The starting design is a 66-residue, three-helix minibinder that lays its first and third helices against a largely hydrophobic, helical patch on N-acetylglucosaminyldiphosphoundecaprenol N-acetyl-beta-D-mannosaminyltransferase from Bacillales.

Target sequence: MKNERIAIMDIPFINLTRKEFLENHLYPRLMDNEKTFVVTANPEIVMRTREDEEYKKIVQSADFVVPDGAGIVLASKYIKQPIKERVAGFDIMLDLLEFAEKKGLSCYFLGAKEEVNKKAVEEAVKKFPNVKIAGRHHGYFDAGDTRIAEQVAKTNPDLVFVALGFPRQEKWIKENMHRFEKGLFMGVGGSFDVLSGVVKRAPEFWIRLNLEWFYRLLKQPFRWKRILKAFEFIIRIVLKK

Starting binder: MSKYTKEQAKQILSLFTKYIYAQFPKKTADKINRFLQKKKKEEGLSDEELIDEYKKFAKRFFEKNQ

Co-folded model of the target and the binder:
């Protein structure tokens, strides 16, 4: 089948539904112990690859780049090479945890603050009581400290979720995959914060307080930085720059 | 001095609007859209000027919370 990958600013996105991606690619690779590098990319990540050539090469080297943002899908439609489905990294993480529970695979949780990491693992076990936790470690360690990567590798995990934020999480994976005998490695950004309940997905929260919708936008400054970057991305896509 | 063709400006605004509706609940996205459309009407903004207003809107919230 031609054109399973859609290039947006030189980043080769998969063009698969979430189900197709999991069933035809990720689940078989896990069962075959084929090391796999997955990048979940939104406009913010794509724009960073334009500023950092080393990071661009790392993202391009991934086995799969997943369209993890509405902006990616909108851009694909604009260039008339439509990606059929947005595939959220958080949703894939939950699907992989469910699969791991069913198949007896083990999961390692690397990143975030200690309390967030601990709660994320507790919530994962609550949702999937029989999932095997290979281990967990917070993300506050020095760059170049290989002891953490060595400790993670010793647990021989099937799944390694890396919540160090971009570009650090993709760089860490690329630098350290060689230490592992197997594993699927995925940067998950803020997914541990969501899973732990520290960050709420609460759209209805904005609806109840008519005068406070404005103030609640003010409480999410990093969200607005992301939106501004997405606006810049959209402009570049339309101008073909 | 125009940064965009008339067609490019329309396409950019259409995508900005679709992106906002993808990021927020419908009621919140409606309020954002109404605010920007009201500003366009009251200040007589061109499509190109409205693009700048979207960017200023996002930047204002970012800077205010820094």
């Amino acid at each position: 089948m031609k054109n399973e990958r859609i290039a947006i600013m030189d980043i080769p996105f998969i063009n698969l539904t979430r189900k197709e991606f999991l069933e035809n690619h990720l689940y078989p690779r896990l069962m075959d112990n084929e090391k796999t590098f997955v990048v979940t990319a939104n406009p913010e990540i794509v724009m960073r690859t334009r500023e950092d050539e080393e990071y661009k090469k790392i993202v391009q080297s991934a086995d799969f780049v997943v369209p993890d943002g509405a902006g990616i899908v909108l851009a694909s439609k604009y260039i008339k090479q439509p990606i059929k489905e947005r595939v959220a990294g958080f949703d894939i993480m939950l699907d992989l945890l469910e699969f791991a529970e069913k198949k007896g695979l083990s999961c390692y949780f690397l990143g975030a603050k200690e309390e967030v990491n601990k709660k994320a693992v507790e919530e994962a076990v609550k949702k999937f009581p029989n999932v095997k936790i290979a281990g967990r470690h917070h993300g506050y360690f020095d760059a170049g400290d290989t002891r953490i990567a060595e400790q993670v590798a010793k647990t021989n995990p099937d799944l390694v979720f890396v919540a160090l934020g971009f570009p650090r999480q993709e760089k860490w994976i690329k630098e350290n995959m060689h230490r592992f005998e197997k594993g699927l490695f995925m940067g998950v950004g803020g997914s541990f914060d969501v899973l732990s309940g520290v960050v709420k997905r609460a759209p209805e929260f904005w609806i109840r307080l008519n005068l406070e919708w404005f103030y609640r936008l003010l409480k999410q400054p990093f969200r607005w930085k992301r939106i501004l970057k997405a606006f810049e991305f959209i402009i570049r896509i339309v101008l073909k720059k | 001095m125009s940064k965009y063709t008339k067609e490019q400006a329309k396409q950019i605004l259409s995508l900005f609007t679709k992106y906002i509706y993808a990021q927020f609940p419908k009621k919140t996205a409606d309020k954002i859209n109404r605010f920007l459309q009201k500003k366009k009407k009251e200040e007589g903004l061109s499509d190109e000027e409205l693009i700048d207003e979207y960017k200023k809107f996002a930047k204002r919230f970012f800077e205010k919370n820094q």

However plausible, the structures and binding effects here are all predictions, not measurements. Helix 1 runs along target L74, Y78, F231, I234, I235 and V238, while helix 3 covers W224 and L228. Residues numbered 70 or higher always belong to the target, and the parent sequence is the best design so far.

The first design changes N to R at position 33, which has no steady contact, and F to E at position 62, which rests on target K225. The pair is predicted to yield a far looser binder. No reliable pose emerges, though losing a nonpolar contact may contribute.

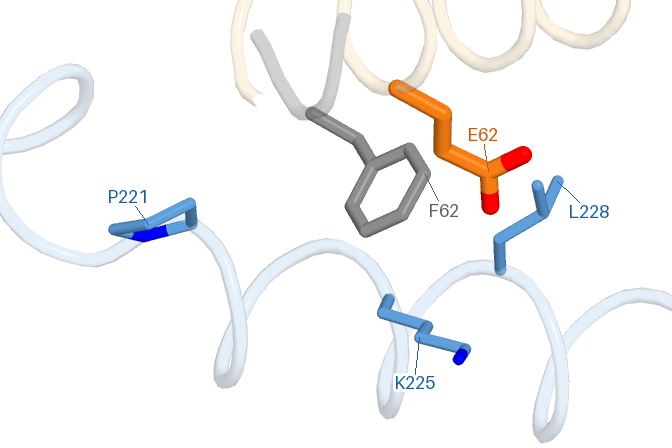
F to E at position 62, overlaid on the parent pose near P221, K225 and L228, with the old side chain gray, the new orange and the target blue. Here and below, any dashes link polar atoms that lie close in one sampled model; only those that persist from model to model count as bonds in the text.

Q to V at position 23, F to R at position 24 and Y to F at position 54 alter residues that respectively make a backbone hydrogen bond to target R223, nestle among L217, R223, W224 and I227, and touch F231. With these, the modelled binder holds the target far less firmly. Its placement is uncertain; arginine may suit that mostly greasy pocket poorly.

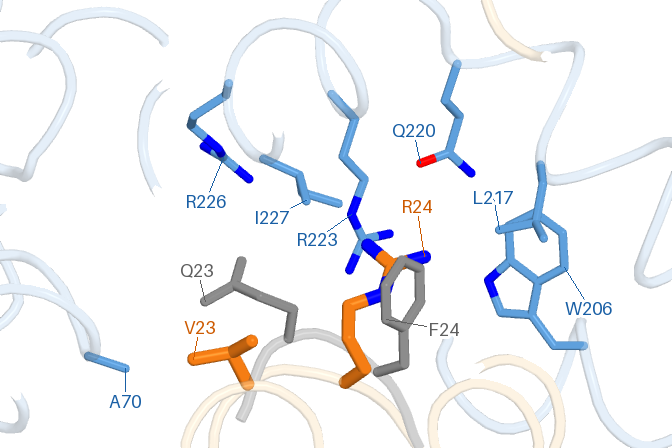
F to R at position 24 and Q to V at position 23, overlaid on the parent pose near target L217, R223 and I227.

Next come Y to M at position 19, which spans target G71, L74, I227, A230, F231 and I234, and K to W at position 31, against W213. The predicted interaction is essentially undisturbed, and the parent sequence stays. M19 keeps all but G71 and I227 and W31 still meets W213, so a long nonpolar chain may cover most of tyrosine's job.

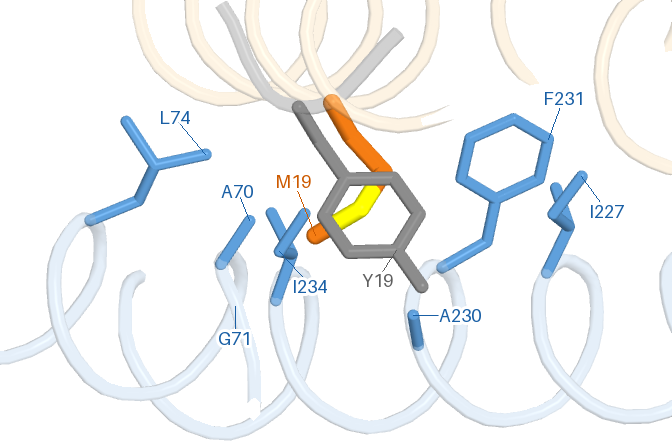
Y to M at position 19, near target L74, A230, F231 and I234.

I to V at position 12, against target I235 and V238, comes with K to W at position 18, against L74. This yields a much looser binder in the prediction. There is no trustworthy pose to separate valine's shorter reach from tryptophan's bulk.

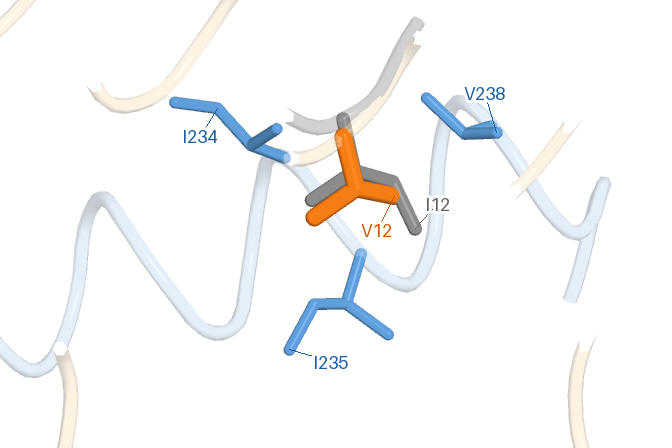
I to V at position 12, near target I234, I235 and V238.

Q to M at position 11 replaces a residue that hydrogen bonds to target Y78 and touches V238, alongside A to V at position 22, grazing A70, and F to I at position 62, on K225. The binder is expected to hold about as firmly, and is not kept. The hydrogen bond goes, perhaps offset as V22 settles on A70 and I62 adds W224 and L228.

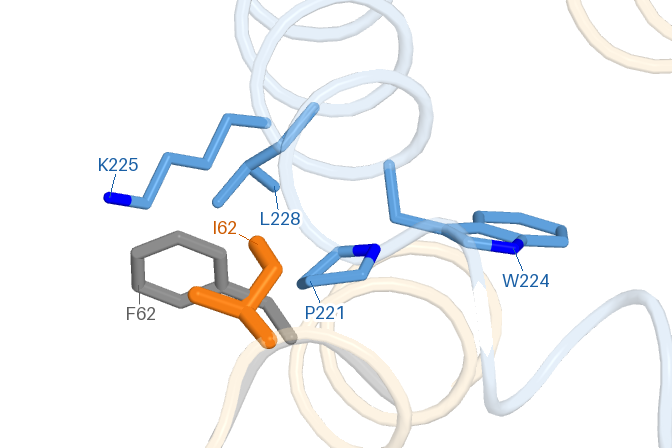
F to I at position 62, near target W224, K225 and L228.

F to M at position 16 removes a ring from target F231, I234 and I235, and F to Q at position 61 removes one from F214, L217, L218 and W224. The computed interaction is greatly reinforced, and this becomes the parent sequence. M16 keeps the same partners, Q61 keeps only W224, and binder N65 loses its hydrogen bond to the L218 backbone. Flexible methionine may fit better, but the contacts don't explain the gain, and neither substitution can be credited alone.

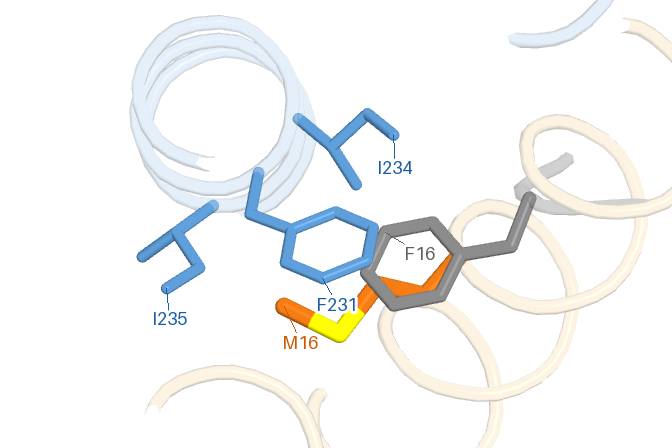
F to M at position 16, near target F231, I234 and I235.

I to L at position 12, on target I235 and V238, is paired with K to E at position 55, which skims L228, F231 and I235. Applied to the new parent, they yield a far looser predicted binder with no dependable pose. Isoleucine's shape may matter, or a carboxylate may sit badly on this nonpolar surface.

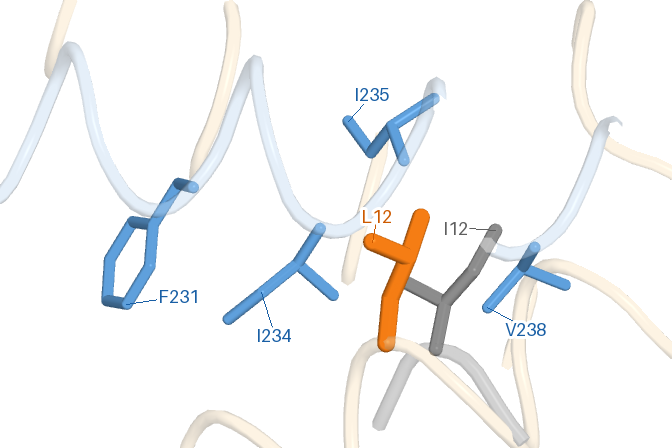
I to L at position 12, overlaid on the parent pose near target I235 and V238.

Another design combines Q to S at position 11, on target Y78 and V238, I to L at position 20, on F231, and K to M at position 55, where contact is marginal. The modelled binder holds the target more firmly, and all three carry forward. S11 and L20 keep their neighbours, minus the Y78 hydrogen bond, while M55 packs against L228 and F231. Trading a charge for hydrophobic contact is a plausible reason, though not isolated.

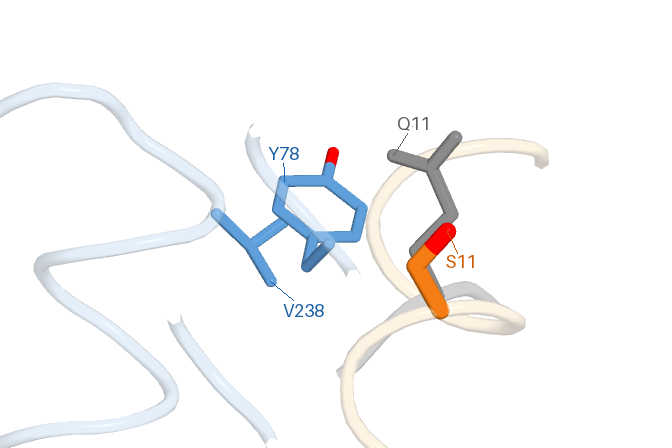
Q to S at position 11, near target Y78 and V238.

K to L at position 3, grazing target L239, joins L to Y at position 15, among L74, Y78 and I234, and Q to L at position 61, on W224. The predicted interaction is badly undermined. All three keep their partners and binder N65 regains its bond to L218, so the contacts offer no clear cause.

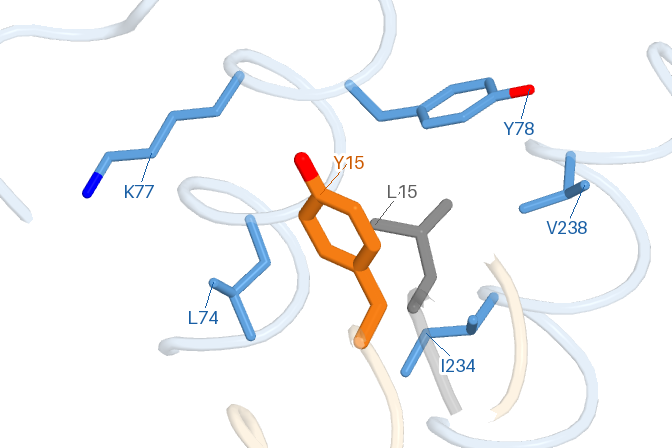
L to Y at position 15, near target L74, Y78 and I234.

Now take S to A at position 11, on target Y78 and V238, L to I at position 20, on F231, and F to I at position 62, on W224 and K225. These yield a binder computed to be roughly equivalent to the parent, which stays. Those contacts persist and I62 adds L228, suggesting tolerance for modest changes here.

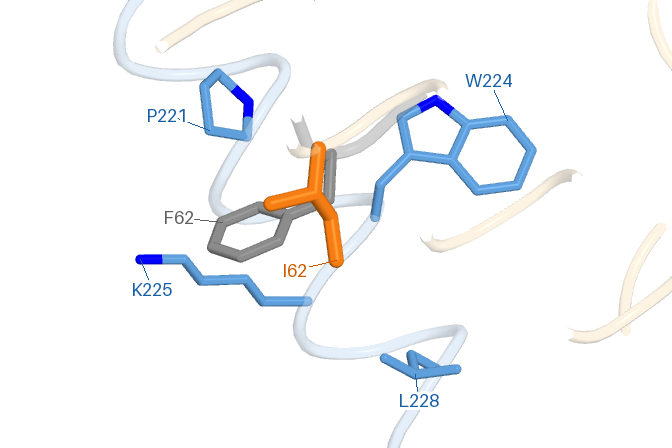
F to I at position 62, beside target W224, K225 and L228.

With Y to F at position 54, on target F231, and N to R at position 65, on P221, the binder is predicted to hold far less firmly. Both contacts survive, leaving the drop unexplained. The missing hydroxyl or an added positive charge near a basic stretch of the target could be responsible.

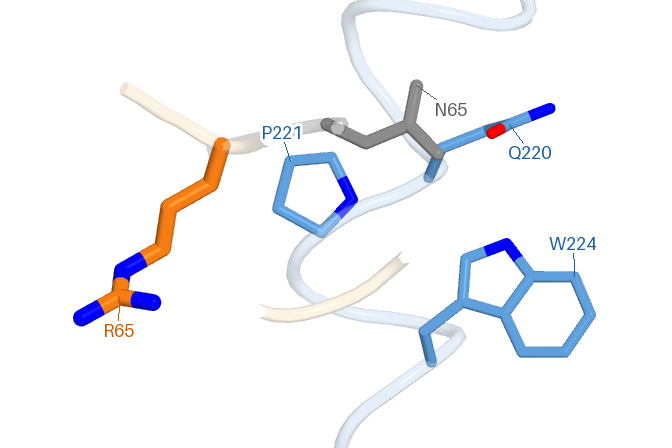
N to R at position 65, near target Q220, P221 and W224.

A to R at position 9, with no steady contact, accompanies Q to S at position 23, backbone-bonded to target R223, and Q to F at position 61, on W224. The modelled interaction is strongly undermined. R9 finds no partner, S23 keeps the bond, and F61 regains F214 and L218 while binder I32 loses W224. Reaching that outer patch may cost packing around W224.

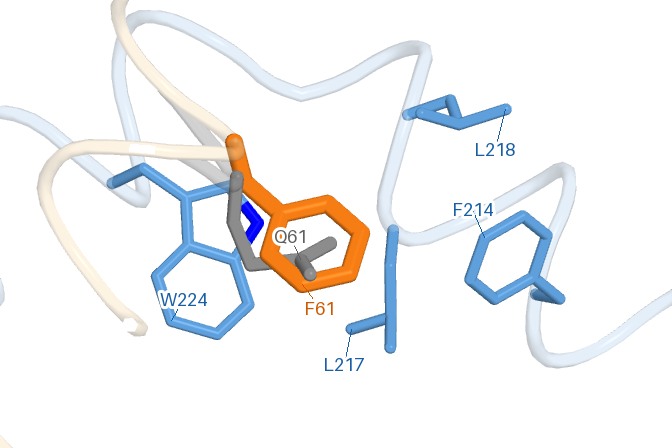
Q to F at position 61, with the parent overlaid on the new pose, near target F214, L218 and W224.

Y to E at position 19, among target G71, L74, I227, A230 and F231, and F to E at position 57, on W224, together yield a far looser predicted binder. E19 hydrogen bonds to the G71 backbone but drops L74 and I227, and E57 has no steady contact. Charged groups probably replace rings poorly on these hydrophobic surfaces.

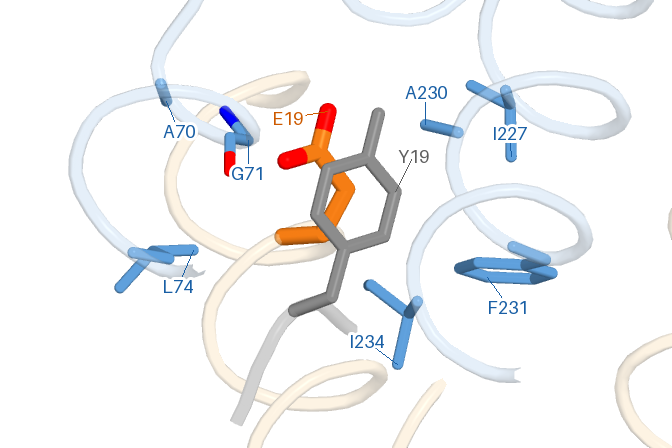
Y to E at position 19, near target G71, A230 and F231.

With Y to T at position 19 and F to Y at position 57, replacing those same rings, the binder is expected to hold less firmly. Y57 stays on target W224, but T19 reaches only F231. Since methionine was tolerated, threonine may simply be too short.

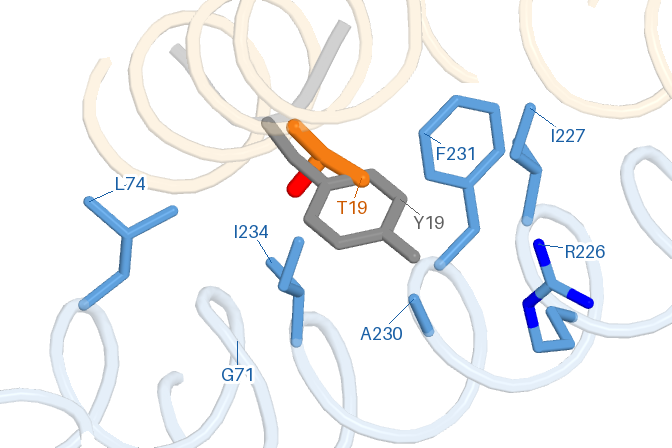
Y to T at position 19, near target L74, I227 and F231.

Due to Q to R at position 8, on target V238 and L239, and F to S at position 57, on W224, the computed interaction is severely undermined. R8 loses L239 and lies near target K240, while S57 leaves W224. Charge repulsion and lost aromatic packing may both contribute.

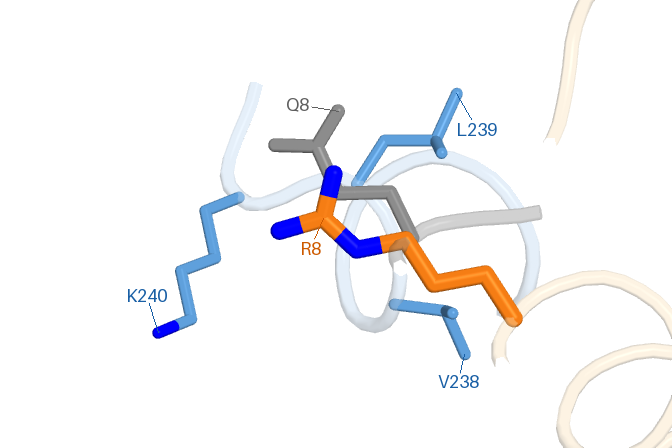
Q to R at position 8, near target V238, L239 and K240.

L to V at position 20, Q to M at position 61 and N to V at position 65 change residues touching target F231, W224 and P221, respectively. They are predicted to yield a looser binder. Each keeps its partner, but binder I32 again loses W224, which may signal a shift in seating.

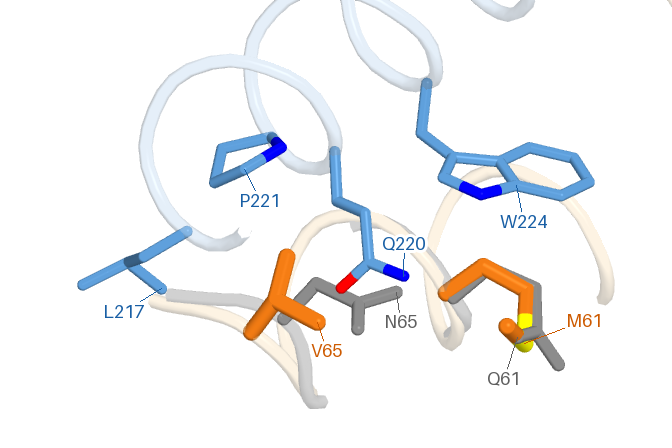
N to V at position 65 and Q to M at position 61, near target P221 and W224.

With Y to V at position 54, on target F231, and Q to V at position 61, on W224, the modelled binder holds much less firmly. Both valines keep those contacts, yet binder Y19 loses L74, and F24 and I32 lose W224. Despite gains elsewhere, short branched side chains may unsettle the central packing.

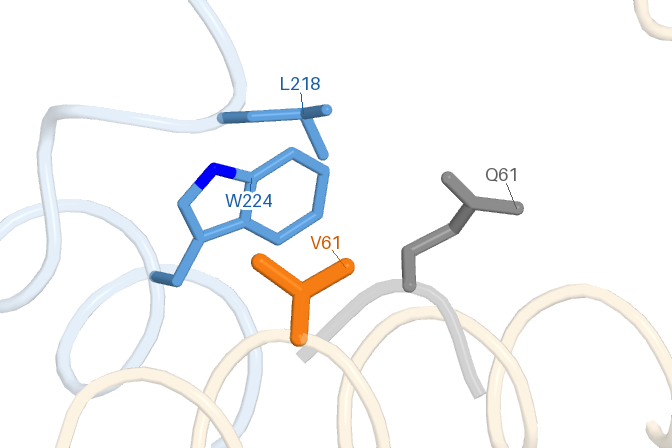
Q to V at position 61, near target L218 and W224.

L to I at position 15, among target L74, Y78 and I234, comes with Y to F at position 54, on F231, and Q to F at position 61, on W224. The predicted interaction is heavily undermined. I15 and F54 keep their partners, F61 adds F214 and L218, and binder I32 loses W224. Both phenylalanines appear in earlier losses, so I15 need not be the cause.

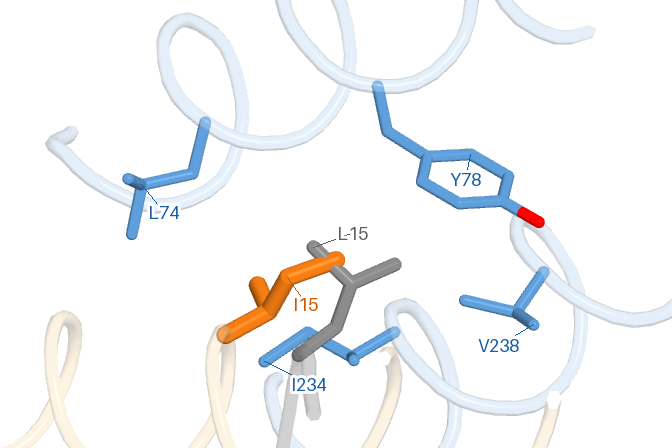
L to I at position 15, near target L74, Y78 and I234.

The best design overall carries S11, M16, L20, M55 and Q61. Its interface is confidently modelled, and it is predicted to bind far better than the start.

Final sequence: MSKYTKEQAKSILSLMTKYLYAQFPKKTADKINRFLQKKKKEEGLSDEELIDEYMKFAKRQFEKNQ

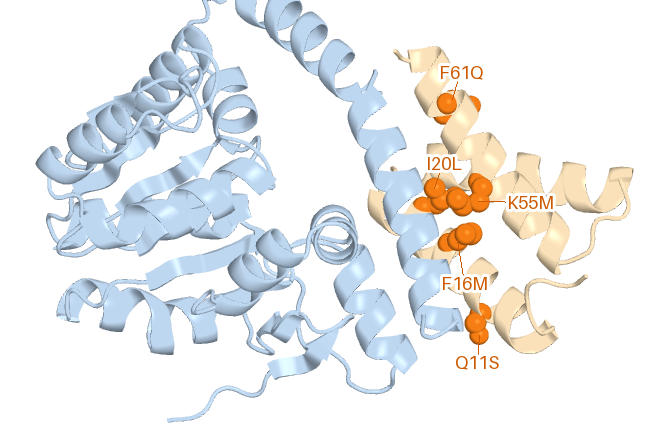
The final complex, with the target pale blue, the binder pale orange and side chains that differ from the start as orange spheres.

The predictions favor a binder that covers target W224, F231 and their nonpolar neighbours with well-fitted side chains, although every substitution here is judged in company. On helix 1, that means isoleucine at 12, leucine at 15, methionine at 16, a long residue such as tyrosine or methionine at 19, and leucine or isoleucine at 20. Position 11 can be small and need not hydrogen bond. Beyond that helix, they favor phenylalanine at 24 and 57, tyrosine at 54, methionine at 55, glutamine at 61 and a hydrophobic residue at 62.

The changes they disfavor are charges at 19, 24, 57 or 62, glutamate at 55, arginine beside target K240, and replacement of binder Y54. Every design that makes position 61 hydrophobic again is also predicted to bind less well, even when it touches more of the target.